Q: The target is a bacterial DUF1795 domain-containing protein.

Target sequence: MSTNIESFGISVEVPDGWNGQIFRRPGDAGAQPQAVDEGDSSTFPVVHVGNFWLPAVRGDFGSGAVEQMSHDDVLVCLLEYEPEAASTALFAHEGIPRFTAGDFDPRTMQRSVAGMAGAQAFFRVNGRAFCVYAVVGSYARRSHLAPSVNRVLEGIEIG

Starting minibinder: GSKEEKEKLAKELKKKLDKFYDKHLGDNENPPPGSRELVVNAEKALDNGRYEAAKEALEMLKKKNPDLADEIDKFIEIAKKILAA

Modelled complex:
Amino acid sequence: MSTNIESFGISVEVPDGWNGQIFRRPGDAGAQPQAVDEGDSSTFPVVHVGNFWLPAVRGDFGSGAVEQMSHDDVLVCLLEYEPEAASTALFAHEGIPRFTAGDFDPRTMQRSVAGMAGAQAFFRVNGRAFCVYAVVGSYARRSHLAPSVNRVLEGIEIG
Amino acid sequence: GSKEEKEKLAKELKKKLDKFYDKHLGDNENPPPGSRELVVNAEKALDNGRYEAAKEALEMLKKKNPDLADEIDKFIEIAKKILAA
């Protein structure tokens, strides 16, 4: 049975056995993960979804969590930006993207973790601007893991 | 501007961005979150001829990194030259 979580006009269908959270900073105790450093200060919504336990101390782009990932794990981070960004060329792609295996690259990682790879895209939906940042626990298995990332993305609705 | 001149300037900008990344955004640095992603996006945009998107990524990088604004402005000026070429 999947669980739907919803906050800030973002709805996420979290698969059975997966973990998800929608938050922004600052929030009530327990309403957001503890920041890894001062840069984890997003005042717009952040979504984290993973098929592993998400550590209580983790950054907006998944630092702290990515270091815990195994070869079969994926992490999806969705980060909203200020509304003015939605009218810029950077966020011009309309709609939530999907990733192929070729989109995953070790250099796309926020911080290098041996054997892992990330993918990112900037897009807009309904006048709201986002970056999606996905991490696969094994670069070598990216063809196997990318469908799991896309399954998460298919379960996201932004209103 | 010719296609060849745009591509030459884009390659030069990409080399400068690689050095900027290594100097300020590498694993031993703690940049504002999203900064690495913006540089990678700008480089991919340059590779694909999406020069306005590259410039906008650099503008956002500057907003996130005000202490590096002078250096980033040099990259933005190159992006503007590409667009004007």

All structures and binding effects here are computed predictions, not experimental measurements.

The first trial puts L38P/E43V into the binder's second helix. What happens?

A: The pair is predicted to bind more weakly, so the starting design remains the template, the best design so far. Neither version has a reliable placement on the target, so contacts cannot explain the loss. Proline generally disrupts helices, but its effect cannot be separated from the valine's.

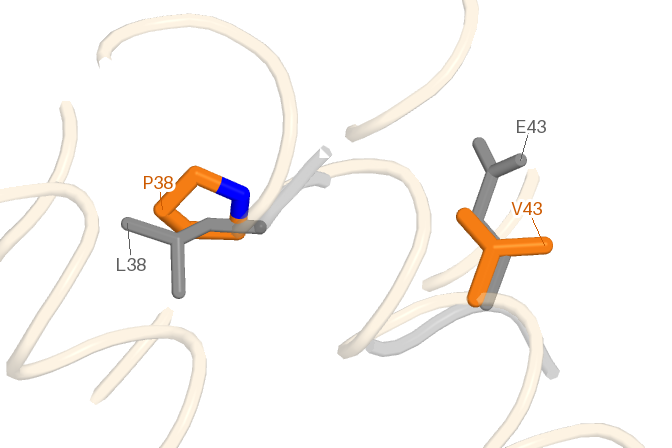
Binder substitutions L38P/E43V, with the old binder overlaid on the new pose and no target residue near enough to draw; close-ups show old side chains in gray, new ones in orange and target residues in blue. These views use one predicted model apiece and draw its polar contacts as dashes; the text goes by what most predictions agree on, which may be fewer bonds.

Q: What about L38H by itself?

A: Predicted affinity falls. Histidine replaces a hydrophobic side chain with a more polar ring, though with the binding geometry uncertain, no particular contact can be blamed.

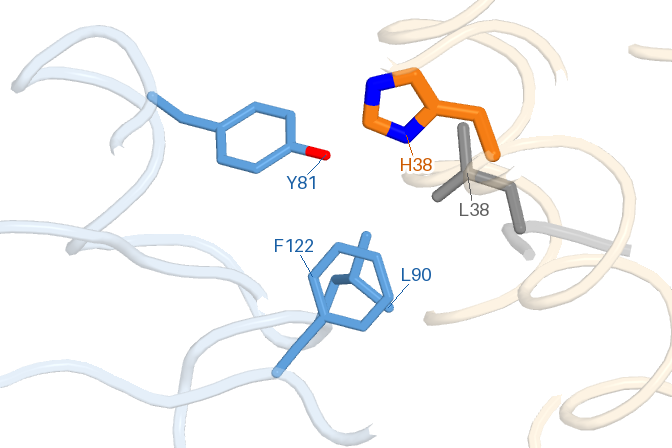
Binder substitution L38H with target Y81, L90 and F122.

Q: And E56V, in the binder's third helix?

A: Predicted binding is about the same, and the template is kept. Exchanging an acid for a small hydrophobic group leaves the binder's placement unresolved.

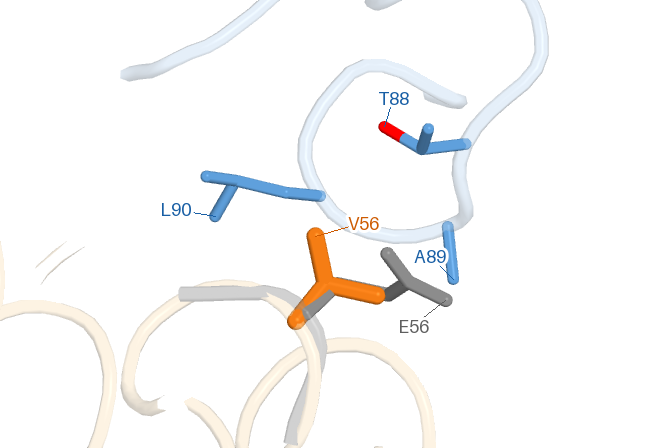
Binder substitution E56V with target T88, A89 and L90.

Q: How does N30Y/L38V fare?

A: It brings a predicted loss. A binder loop gains an aromatic ring while position 38 becomes smaller and branched near the backbone. There are no trustworthy contacts to show which matters.

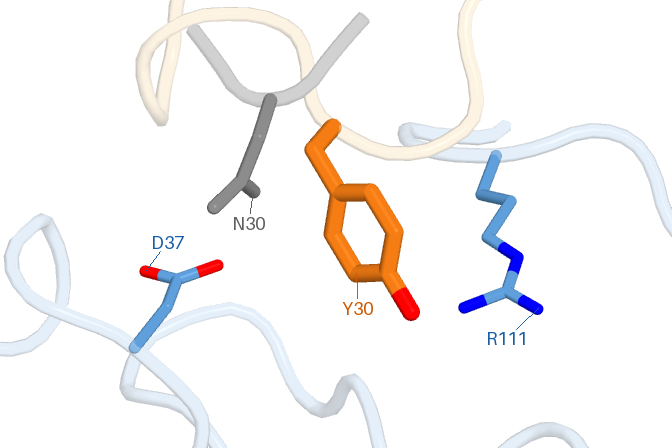
Binder substitution N30Y with target D37 and R111.

Q: What does L38T do?

A: This design is predicted to bind more weakly. The complex is still undefined, but every design replacing binder L38 has lost ground, which suggests that leucine's hydrophobic bulk or its preference for helices is useful.

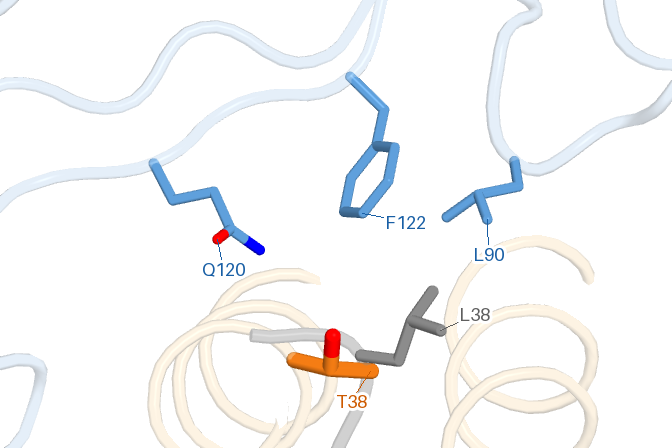
Binder substitution L38T with target L90, Q120 and F122.

Q: How about K44Y, farther along the second helix?

A: Predicted affinity drops. A flexible, positively charged side chain becomes an aromatic one, and the uncertain structures offer no explanation.

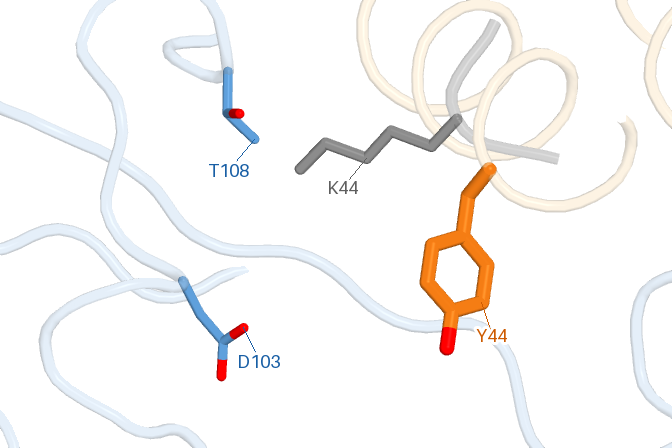
Binder substitution K44Y with target D103 and T108.

Q: What comes of A57I, in the third helix?

A: The result is a predicted loss. Isoleucine needs more room than alanine and is less favorable in a helix, but no dependable model shows whether either matters here.

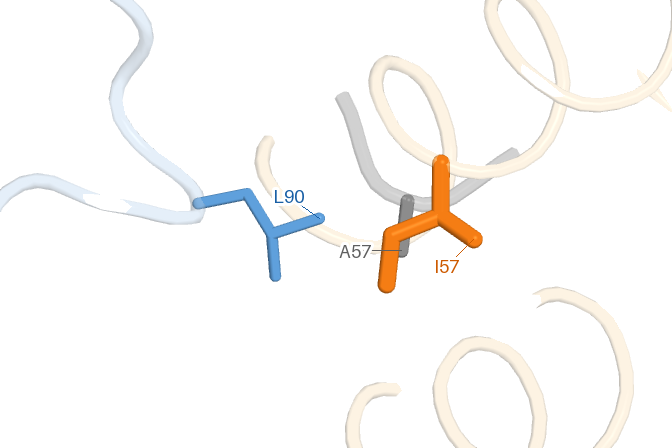
Binder substitution A57I with target L90.

Q: And A57D/K64E, in that same helix?

A: Weaker binding is predicted. Both substitutions make the binder more negative, and neither can be singled out without a credible interface. Both replacements of A57 fit a preference for alanine, though only isoleucine is tried alone.

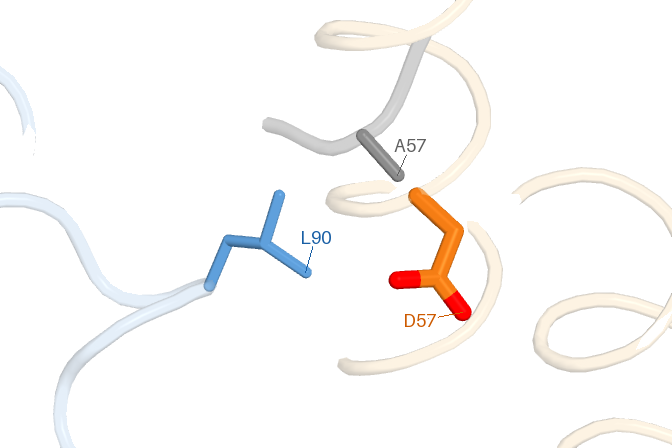
Binder substitution A57D with target L90.

Q: What happens with D18S/R36Q?

A: Predicted affinity falls. The binder gives up a negative charge in its first helix and a positive one in its second. Its position on the target remains unclear, and so does the cause.

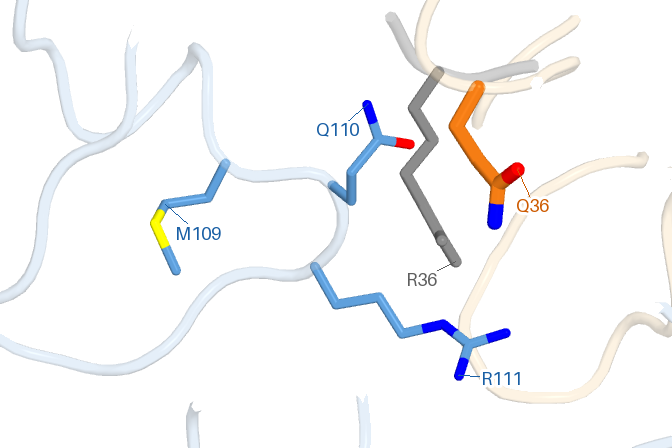
Binder substitution R36Q with target M109, Q110 and R111.

Q: What is the outcome for K44F?

A: It is predicted to bind more weakly. Contacts again give no answer, but since aromatics with and without a hydroxyl both fare worse, lysine's charge or flexibility may be worth having.

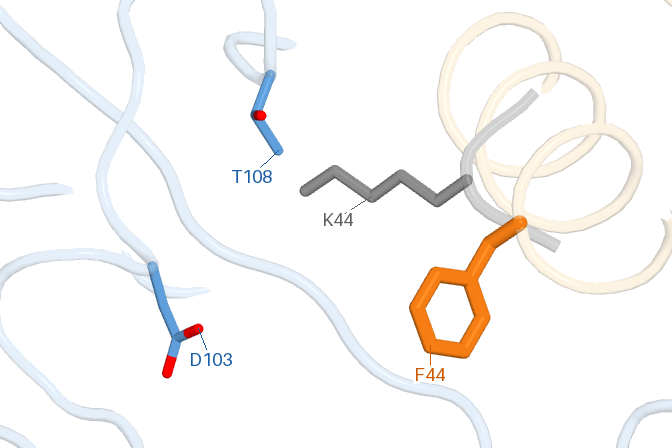
Binder substitution K44F with target D103 and T108.

Q: And E29Y, in the loop after the binder's first helix?

A: Predicted affinity is essentially unchanged. The complex is as uncertain with the ring as with the acid, and the starting design is still the template.

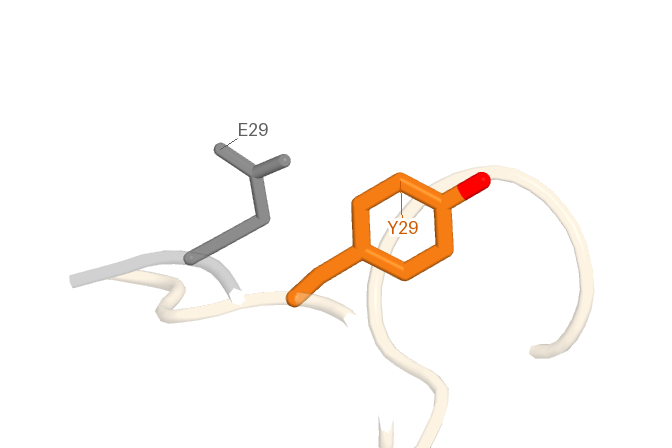
Binder substitution E29Y, with no target residue near enough to draw.

Q: What does E37Q do, in the second helix?

A: It gives a large predicted gain and becomes the template. With glutamate the binder has no reliable placement, and with glutamine it settles onto the target. Binder Q37 rests against target F61, Q120 and Y133. Its side chain hydrogen-bonds to the backbone of target T108, and its own backbone to target Q120.

Glutamine is nearly the same shape as glutamate, but it is neutral and can donate hydrogen bonds. The likely lesson is that this partly aromatic patch accepts an amide more readily than a charge, which is costly to take out of water.

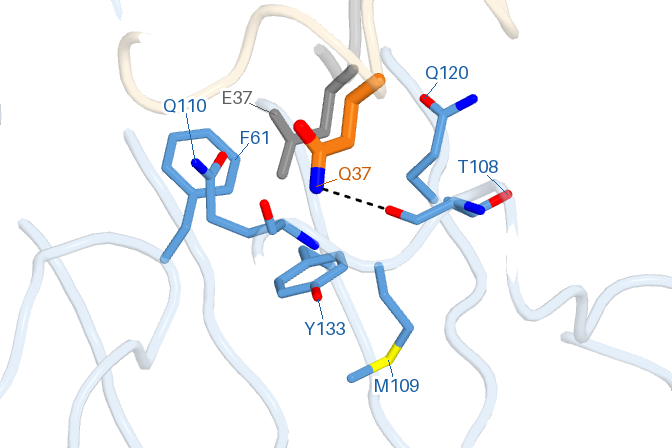
Binder substitution E37Q with target F61, T108, M109, Q110, Q120 and Y133.

Q: How does N41T/K64V fare on that template?

A: Predicted affinity rises sharply, and both substitutions are carried forward. Binder position 41, in the second helix, lies against target F122 as either asparagine or threonine, and threonine's methyl group may suit the ring better. Position 64, in the third helix, has no persistent target contact before or after.

The interface also shifts. Binder Q37 now packs against target T108 and Q110, while losing its contact with F61 and both hydrogen bonds described above. Binder E56 gains a hydrogen bond to the backbone of target A89. Neither substitution is tried alone, so the credit belongs to the pair.

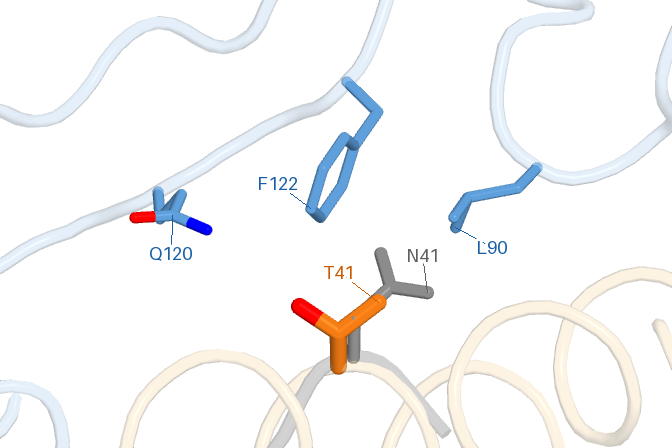
Binder substitution N41T with target L90, Q120 and F122.

Q: What about Y21L/E52I, in the first and third helices?

A: This design is predicted to bind more weakly, so the template stays. Binder Y21 lies against target R107 and hydrogen-bonds to its backbone. Leucine, with neither ring nor hydroxyl, only grazes that arginine. Binder position 52 touches target A89 as either glutamate or isoleucine.

Elsewhere, the hydrogen bonds from binder R36 to target S112 and from the binder's P31 backbone to target Q110 disappear, while binder D27 picks up packing and hydrogen bonds with S112. Losing the tyrosine's hold is a plausible cause, but E52I may contribute.

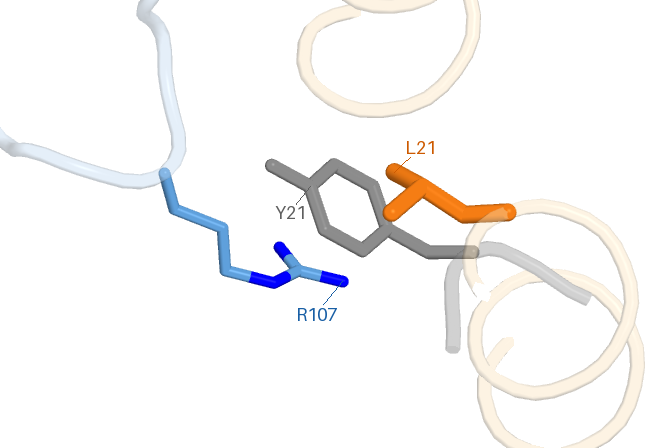
Binder substitution Y21L with target R107.

Q: And R36M/E56Q?

A: The predicted loss is large, and the template is retained. Binder R36 hydrogen-bonds to target S112 and to the backbone of target M109. Methionine lacks arginine's donor groups and only brushes the target loop from M109 to S112. Binder Q56 keeps the glutamate's contacts, packing against target T88 and A89 and hydrogen-bonding to the backbone of A89 and L90.

Binder P31 also loses its backbone bond to target Q110, and binder Q37 its packing against target T108. New hydrogen bonds from binder T41 and the Q37 backbone to target Q120, and packing of binder M60 on target L90, evidently do not compensate. The missing arginine is the likelier cause, consistent with the predicted loss for D18S/R36Q, though neither trial isolates it.

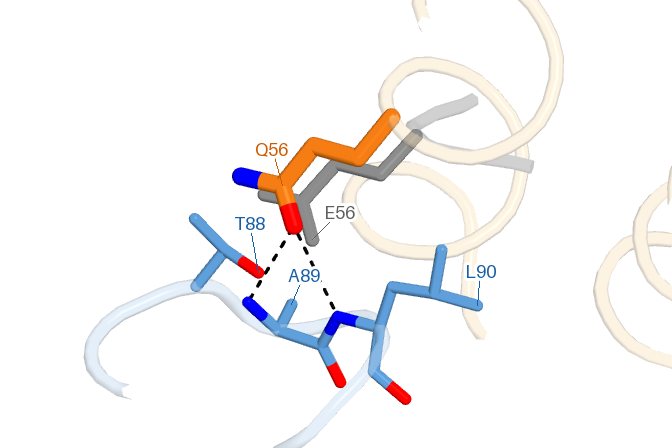
Binder substitution E56Q with target T88, A89 and L90.

Q: Which design is best overall?

A: The one carrying E37Q/N41T/K64V. It is predicted to bind far more tightly than the starting design, and its interface is modelled with confidence.

Final sequence: GSKEEKEKLAKELKKKLDKFYDKHLGDNENPPPGSRQLVVTAEKALDNGRYEAAKEALEMLKKVNPDLADEIDKFIEIAKKILAA

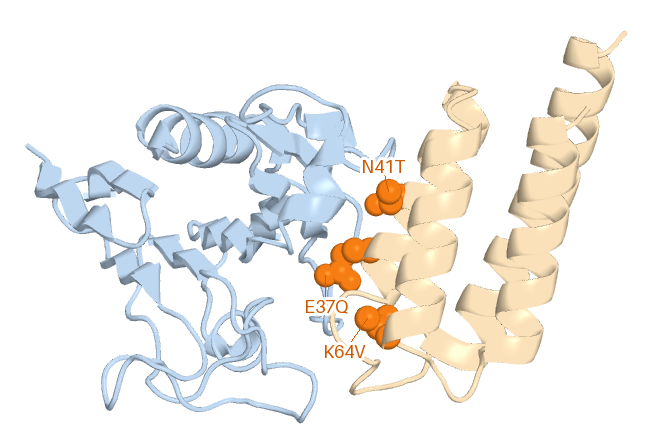
The final complex, with the target in pale blue, the binder in pale orange and the side chains changed by E37Q/N41T/K64V as orange spheres.

Q: What does this target want from a binder?

A: Most clearly, the predictions favor a neutral amide over an acid at binder position 37, against target T108, Q110, Q120 and Y133. They also favor nonpolar surface over target F122, supplied by binder L38, T41 and M60, with M60 reaching target Y81 and F91 too. Threonine at 41 is supported only together with valine at 64.

Around target R107, the favored design places the Y21 ring, V40 and two acids, D18 and E43, which form salt bridges. Along the target's M109 to S112 loop it offers hydrogen bonds from R36, N30 and the backbone of P31 and G34. Binder P33 sits against target D37, G39 and F61. At the target's T88 to L90 loop, binder E52, A53 and E56 pack, with E56 also bonding to the backbone. These preferences rest on modelled contacts or paired substitutions, so they are less certain.

The predictions argue against glutamate at binder position 37 and, more tentatively, against removing the hydrogen-bonding side chains at 21 and 36. Replacing L38 or A57, or putting an aromatic at 44, is also disfavored, though that evidence comes from designs whose placement on the target is uncertain.